# A minibinder against a mosquito oxidoreductase domain

Our target was an oxidoreductase FAD/NAD(P)-binding domain-containing protein from mosquitoes (Culicidae), and we began with a 64-residue minibinder. Every structure and binding outcome here came from computation rather than measurement.

The target sequence: MLQLIREVLKHSDKDKTKLSLIFANQTEDDILLKPELDDLTARYPDQFKLWYTLDRPKPEWTQGKGFVTDEMIKERLFEPSSTSLVLMCGPPPMVNYACIPALEKLGYPTERTFAY

The starting design: NKYSRAENRRRMRENLSLFEDPKEIRVNIIFLLSGGISKRERRRIEEDFDDMMEVLYEFLKEKQ

Computed backbone of the complex, before any changes:
Amino acid sequence: MLQLIREVLKHSDKDKTKLSLIFANQTEDDILLKPELDDLTARYPDQFKLWYTLDRPKPEWTQGKGFVTDEMIKERLFEPSSTSLVLMCGPPPMVNYACIPALEKLGYPTERTFAY
Amino acid sequence: NKYSRAENRRRMRENLSLFEDPKEIRVNIIFLLSGGISKRERRRIEEDFDDMMEVLYEFLKEKQ
């Protein structure tokens, strides 16, 4: 996972490709490679946006809480456009019943979205 | 997980081919490892994500 994200960011520096990631987990300890991902967004703030959301956050957690919503997508992802692509990976119920309806509501073109 | 690795990679390549002008691409990724999924399902989704990211990287490299 991480090496592929790093390689994409290397190319985005040259050709202006930008990434955003909403990464949903149960707890903070479940977040794969969190220190490395945090370092990448800190080093590439204009090219890599990052938002975590947790089902069971500790009280001190300051980012997202609960399921992905249209409000979260609107705030954290790049706006819908002919140059915006949305890729989704996760449990089919969450993708099909939470993410896809939210993207449609926000105006993301279906031909520019893909559920892996 | 209703598709094999090869089929998922093929499906994604076909989808990306419709997106033909990547000079200023904004790529939004939603990666979900939450909910009441089993350890086996979590590992499968992690593998699917690695596959997806690999196909994306190949696409961006070929278009630049």
């Amino acid at each position: 996972m991480l090496q592929l994200i790093r390689e994409v960011l290397k190319h985005s520096d040259k050709d202006k490709t930008k990434l955003s990631l909403i990464f949903a987990n149960q707890t903070e300890d479940d977040i794969l490679l969190k220190p490395e991902l945090d370092d990448l967004t800190a080093r590439y703030p204009d090219q890599f946006k990052l938002w975590y959301t947790l089902d069971r956050p500790k009280p001190e957690w300051t980012q997202g809480k609960g399921f992905v919503t249209d409000e979260m997508i609107k705030e954290r992802l790049f706006e819908p456009s002919s140059t915006s692509l949305v890729l989704m990976c996760g449990p089919p119920p969450m993708v099909n019943y939470a993410c896809i309806p939210a993207l449609e509501k926000l105006g993301y073109p279906t031909e520019r979205t893909f559920a892996y | 997980n209703k598709y094999s690795r090869a089929e998922n990679r093929r499906r994604m390549r076909e989808n990306l081919s419709l997106f033909e002008d990547p000079k200023e691409i904004r790529v939004n990724i939603i990666f979900l490892l939450s909910g009441g999924i089993s350890k086996r399902e979590r590992r499968r989704i992690e593998e699917d994500f690695d596959d997806m990211m690999e196909v994306l990287y190949e696409f961006l490299k070929e278009k630049q």

Picture a strand with a helix on either side of it in the sequence. The binder's strand, R26 to L32, lay between two target strands, hydrogen-bonding to the backbone of K18 to A24 on one side and L85 to C89 on the other. Its first helix rested against target F114 and Y116, while its second ran from target P91, past Y116, to the target's N-terminal helix. Each mutant was compared with its parent, the best design up to that point.

## The loops and the flanking helices

We start with K23M, in the loop before the binder's strand. The sequence containing it was predicted to bind with essentially unchanged tightness. The lysine had only grazed target D15, whereas the methionine formed backbone hydrogen bonds with target K16 and T17. Those bonds need no particular side chain, and they brought no clear benefit. The parent stayed.

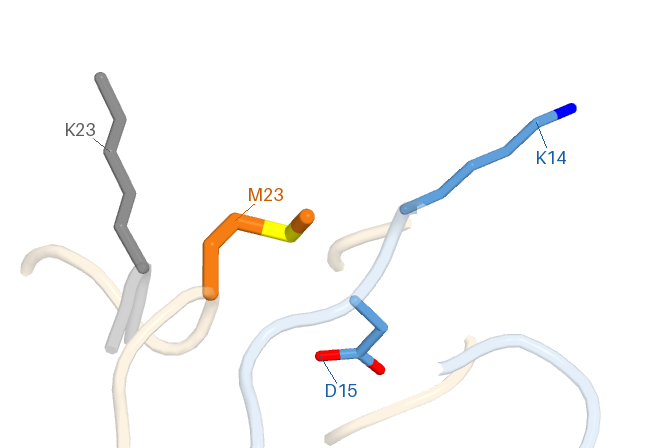
K23M near target K14 and D15, with the old side chain in gray, the new one in orange and target residues in blue. The close-ups each come from a single predicted structure, whose polar contacts are dashed; only those that persist from model to model count as bonds in the text.

With I37W and M52W adopted together, the target was expected to be held far more weakly, so neither was kept. Binder W37 met target P91, as the isoleucine had. W52, in the second helix, retained the methionine's contacts with target L87, C89 and Y116 and added M88, but binder L16 and L56 lost target L85 and L87. A rigid tryptophan may have wedged the surfaces apart, though we cannot blame either substitution alone.

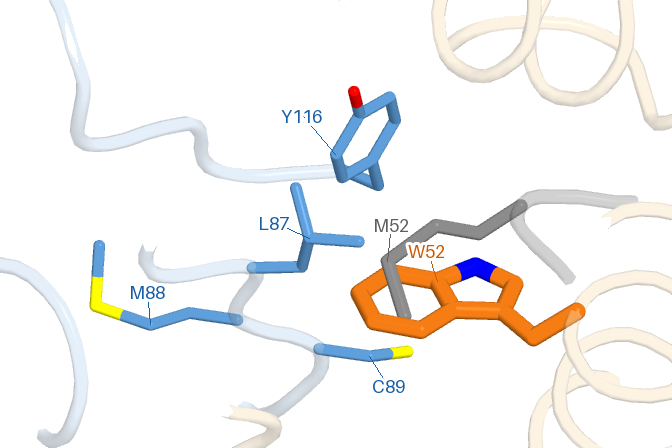
M52W among target L87, M88, C89 and Y116.

The modelled grip of the mutant carrying R9Y and L33F loosened sharply, and the parent stood. Binder Y9 leaned on target Y116, which the arginine had scarcely reached, while binder M12 and D51 lost that same residue. F33 simply repeated the leucine's contacts with target F23 and A24. Perhaps the tyrosine displaced more useful partners, but its effect was not separated from that of F33.

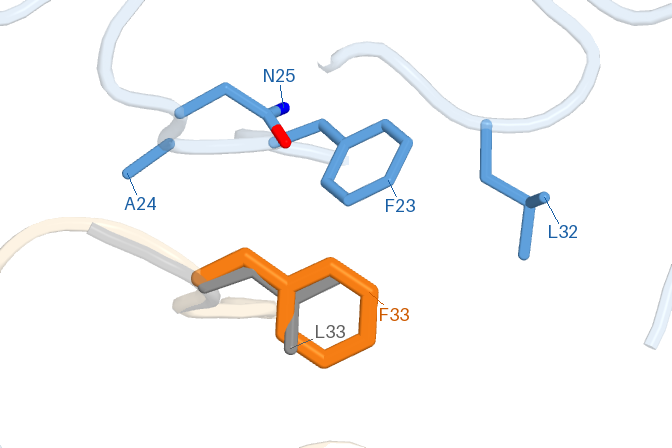
L33F beside target F23, A24, N25 and L32.

Edited by D50T and E54L, both in the second helix, the binder was predicted to bind about as strongly, and the pair was set aside. The threonine gave up the aspartate's hydrogen bond to the backbone of target M1, and the leucine touched target L4 just as the glutamate had. That hydrogen bond appeared dispensable, at least in this combination.

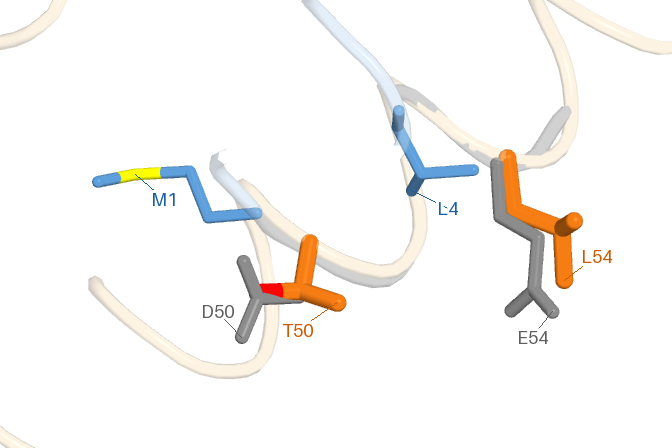
D50T and E54L near target M1 and L4.

The sequence containing I25L and D48N bound more tightly in the prediction and became the parent. Binder L25, just before the strand, kept its backbone bond to target K18. N48, in the second helix, touched target Y116 more lightly than the aspartate had. Elsewhere, binder R11, K23 and S34 gained hydrogen bonds to the target's backbone. Removing a charge near the target's C-terminal carboxylate might have helped, as might a more accommodating loop, but the contacts did not settle it.

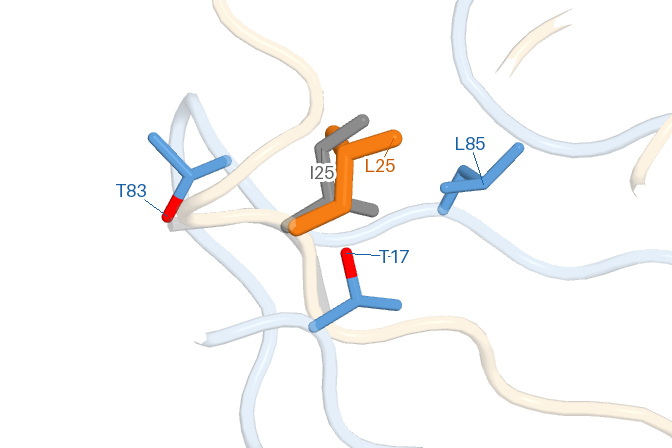
I25L beside target T17, T83 and L85.

With I45M adopted in the second helix, the computed hold on the target was weaker, so the isoleucine stayed. It had covered target C89, G90 and P91, while the methionine reached only G90. A compact, branched side chain probably suited this shallow turn better than a long, flexible one.

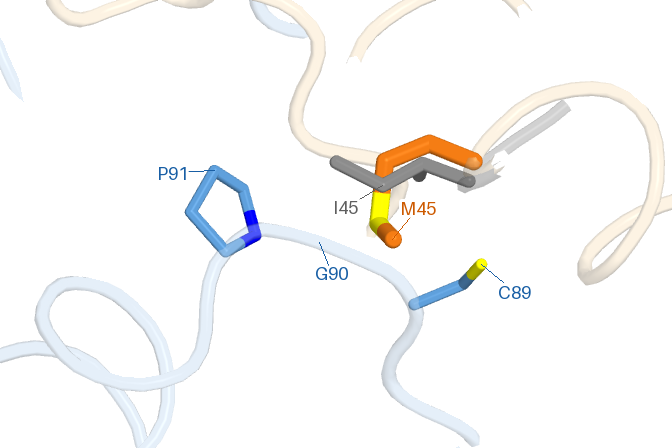
I45M against target C89, G90 and P91.

## The central strand

The predicted grip of the mutant with L32F and M53F loosened greatly, and both were dropped. At the end of the binder's strand, F32 added target A24, V68 and C99 to the leucine's G90 and M94. In the second helix, F53 added target V8 to L4 and I5. Notice that more contact did not mean a better design. Binder R11, K23 and G35 lost hydrogen bonds, suggesting that one or both rings strained the fit.

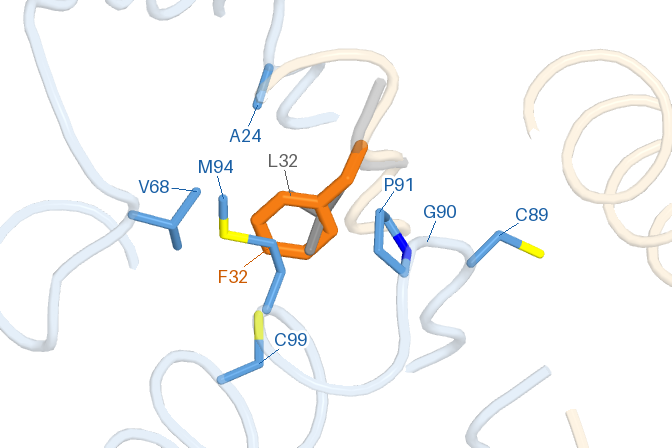
L32F among target A24, V68, C89, G90, P91, M94 and C99.

Edited by I30V, in the middle of the strand, the binder was expected to bind less strongly, and we kept the parent. The isoleucine had reached into a hydrophobic pocket of target I73, L77, V86, M88 and C99. Valine preserved the backbone pairing but, of those residues, touched only M88. Being one carbon shorter, it probably left the pocket underfilled.

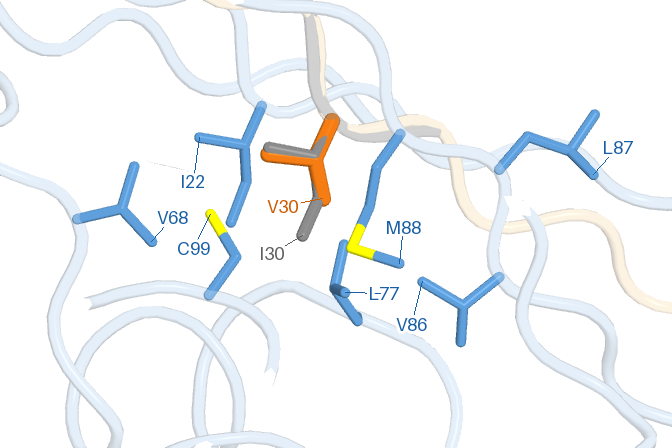
I30V among target I22, V68, L77, V86, L87, M88 and C99.

The sequence containing V27T was modelled as binding with much the same tightness and was not carried forward. Threonine kept the strand's backbone bonds to target K18 and S20 and the contacts with L19 and L87, losing L85. It has nearly the shape of valine and also favors strands, which may explain why its hydroxyl was tolerated.

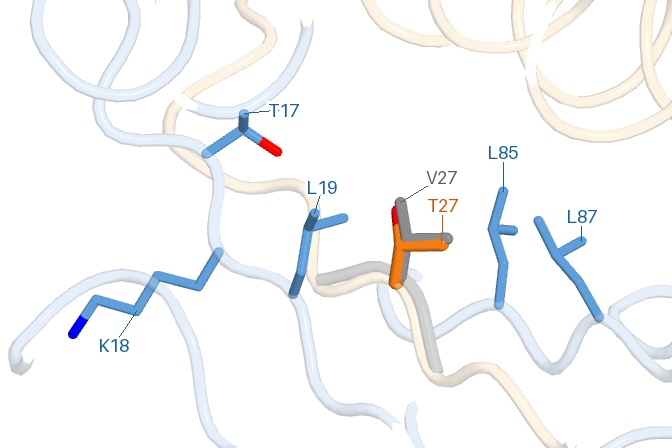
V27T beside target T17, K18, L19, L85 and L87.

## The N-terminus and the pocket beneath the strand

With N1M adopted at the binder's tip, the target was predicted to be held more weakly, so the parent remained. The asparagine had brushed target P92, A115 and Y116, and the methionine found no lasting partner. Binder N8 also lost target Y116, hinting at a shifted first helix, but such faint original contacts do not really explain the result.

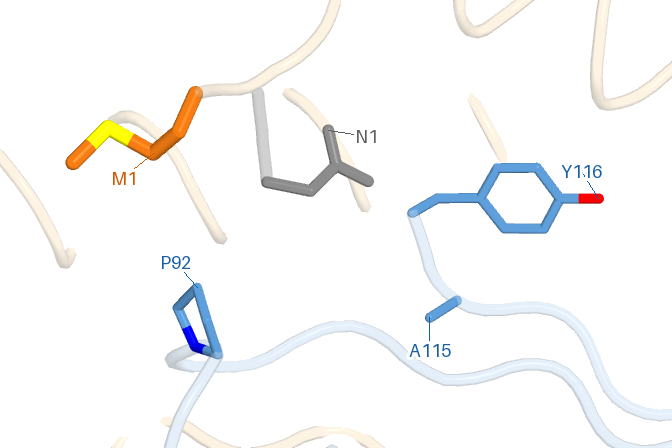
N1M near target P92, A115 and Y116.

The computed grip of the mutant combining K23E and I30F neither tightened nor loosened appreciably, and the parent was retained. Binder E23 lost the lysine's contact with target D15, plausibly through charge repulsion, along with its backbone bonds to K16 and T17. F30 kept the isoleucine's pocket contacts and extended to target I22, V68 and L103. The pocket apparently had room for a ring, although a gain at one position could have masked a loss at the other.

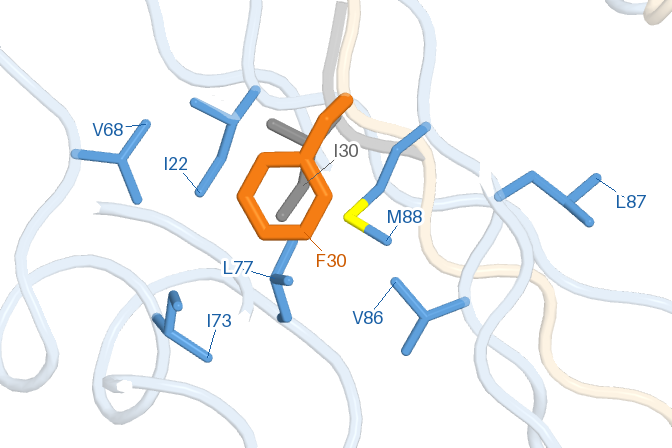
I30F among target I22, V68, I73, L77, V86, L87 and M88.

## Around the target's C-terminal strand

Edited by N15V, in the first helix, the binder was predicted to bind more strongly, and this mutant became the parent. The asparagine had touched target F114 and hydrogen-bonded to Y116. Valine gave up that bond, stayed against F114 and added target R112. A nonpolar group probably suited the aromatic ring and the arginine's aliphatic stem better than an amide, which is costly to strip of water.

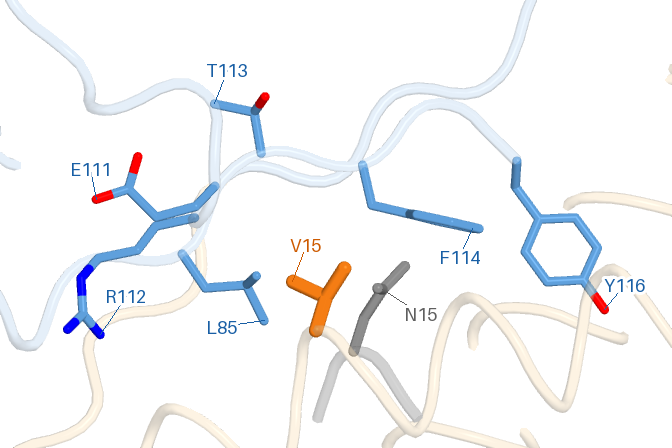
N15V beside target L85, E111, R112, T113, F114 and Y116.

The sequence containing N8M, two turns earlier on that helix, bound more tightly in the model and took over as parent. Where the asparagine had met only target Y116, methionine spanned both F114 and Y116. Its flexible, sulfur-containing side chain sits well against aromatic rings, and it likely extended the nonpolar face formed by binder M12 and V15.

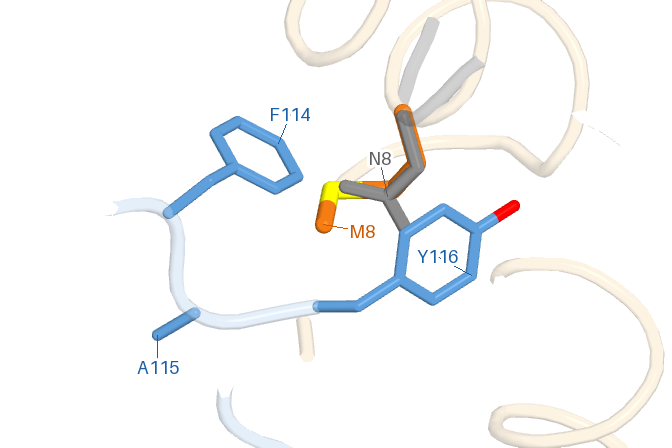
N8M against target F114, A115 and Y116.

With F19L adopted just beyond that helix, the expected hold on the target was weaker, so the phenylalanine stayed. Its ring had bridged target T83, S84, L85 and R112, but leucine reached only L85. Neighboring binder L18 also lost target E111 and R112. Hydrophobicity alone seemed insufficient here, where a broad ring could span the gap.

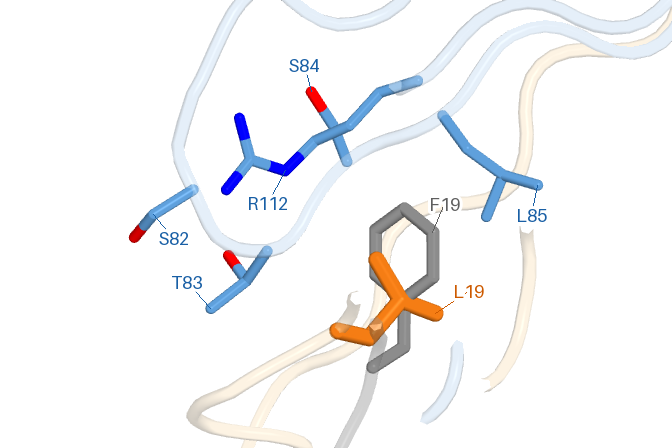
F19L near target S82, T83, S84, L85 and R112.

The modelled grip of the D51G mutant was about the same, and the parent stood. The aspartate, in the second helix, had touched and hydrogen-bonded to target Y116, while glycine made no sustained contact. Binder Y3 picked up Y116 and binder M52 gained target F114, which may have compensated. The bond may also have been worth little, given competition from water.

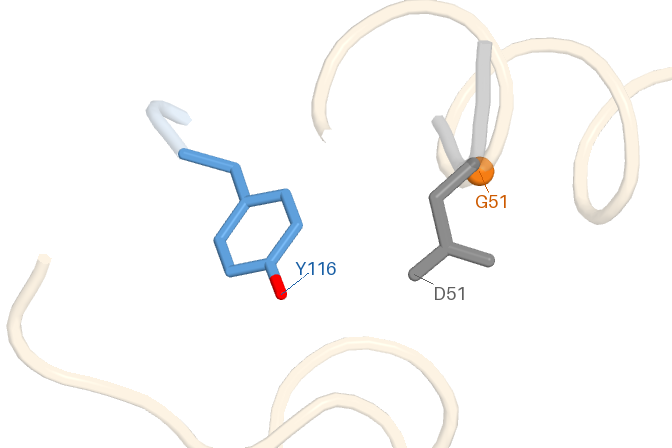
D51G beside target Y116.

## The far end of the strand

Edited by F31L, the binder was predicted to bind about as strongly, and the substitution was not kept. Leucine preserved the backbone bonds to target I22 and A24 and the contact with F23, exchanging target M1 for C89. This site seemed to accept either an aromatic or an aliphatic hydrophobe.

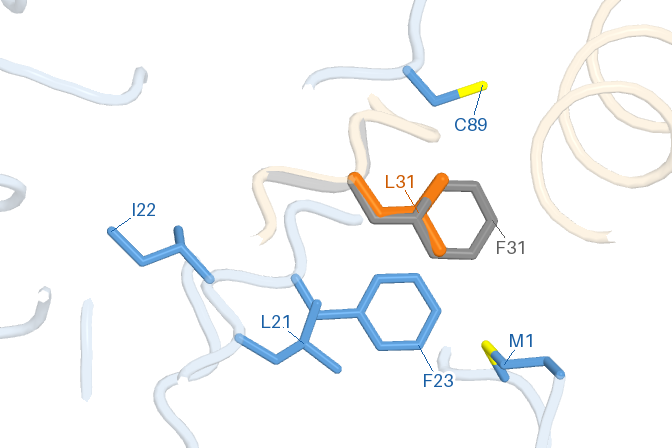
F31L among target M1, L21, I22, F23 and C89.

## What this target wants

The best design carried N8M, N15V, I25L and D48N. It was predicted to bind far better than the starting design, with a confidently modelled interface.

The final sequence: NKYSRAEMRRRMREVLSLFEDPKELRVNIIFLLSGGISKRERRRIEENFDDMMEVLYEFLKEKQ

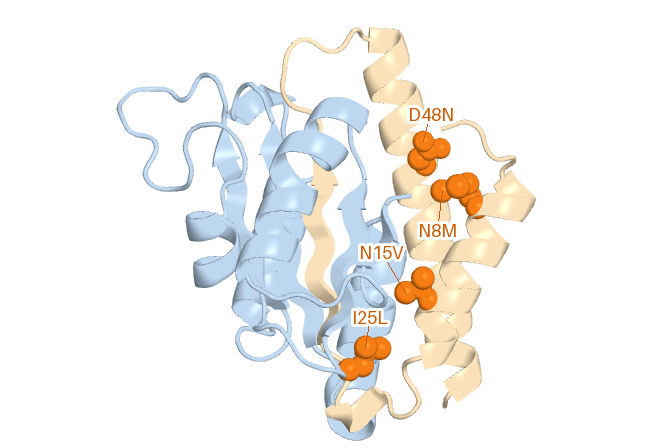
The final complex, with the target in pale blue, the binder in pale orange and the side chains that differ from the start as orange spheres.

So what should you take away? The predictions favored a binder strand, at positions 26 to 32, paired through its backbone with target strands on both sides. Position 30 needed a hydrophobe at least as large as isoleucine for the pocket around target L77, V86 and M88. Position 27 tolerated threonine, and position 31 tolerated leucine.

On the first helix, they favored a nonpolar face against target R112, F114 and Y116, with methionine at binder position 8 and valine at 15 flanking M12. Beyond it, phenylalanine was preferred to leucine at 19, and isoleucine to methionine at 45, over the target's C89 to P91 turn. Binder L25 and N48 helped as a pair, while the polar side chains at 23, 50 and 51 appeared replaceable.

The predictions argued against shrinking binder positions 19 or 30, against methionine at position 1, and against adding bulky aromatics in pairs at 37 and 52, 9 and 33, or 32 and 53. They favored side chains fitted to the available surface, even at the price of a hydrogen bond.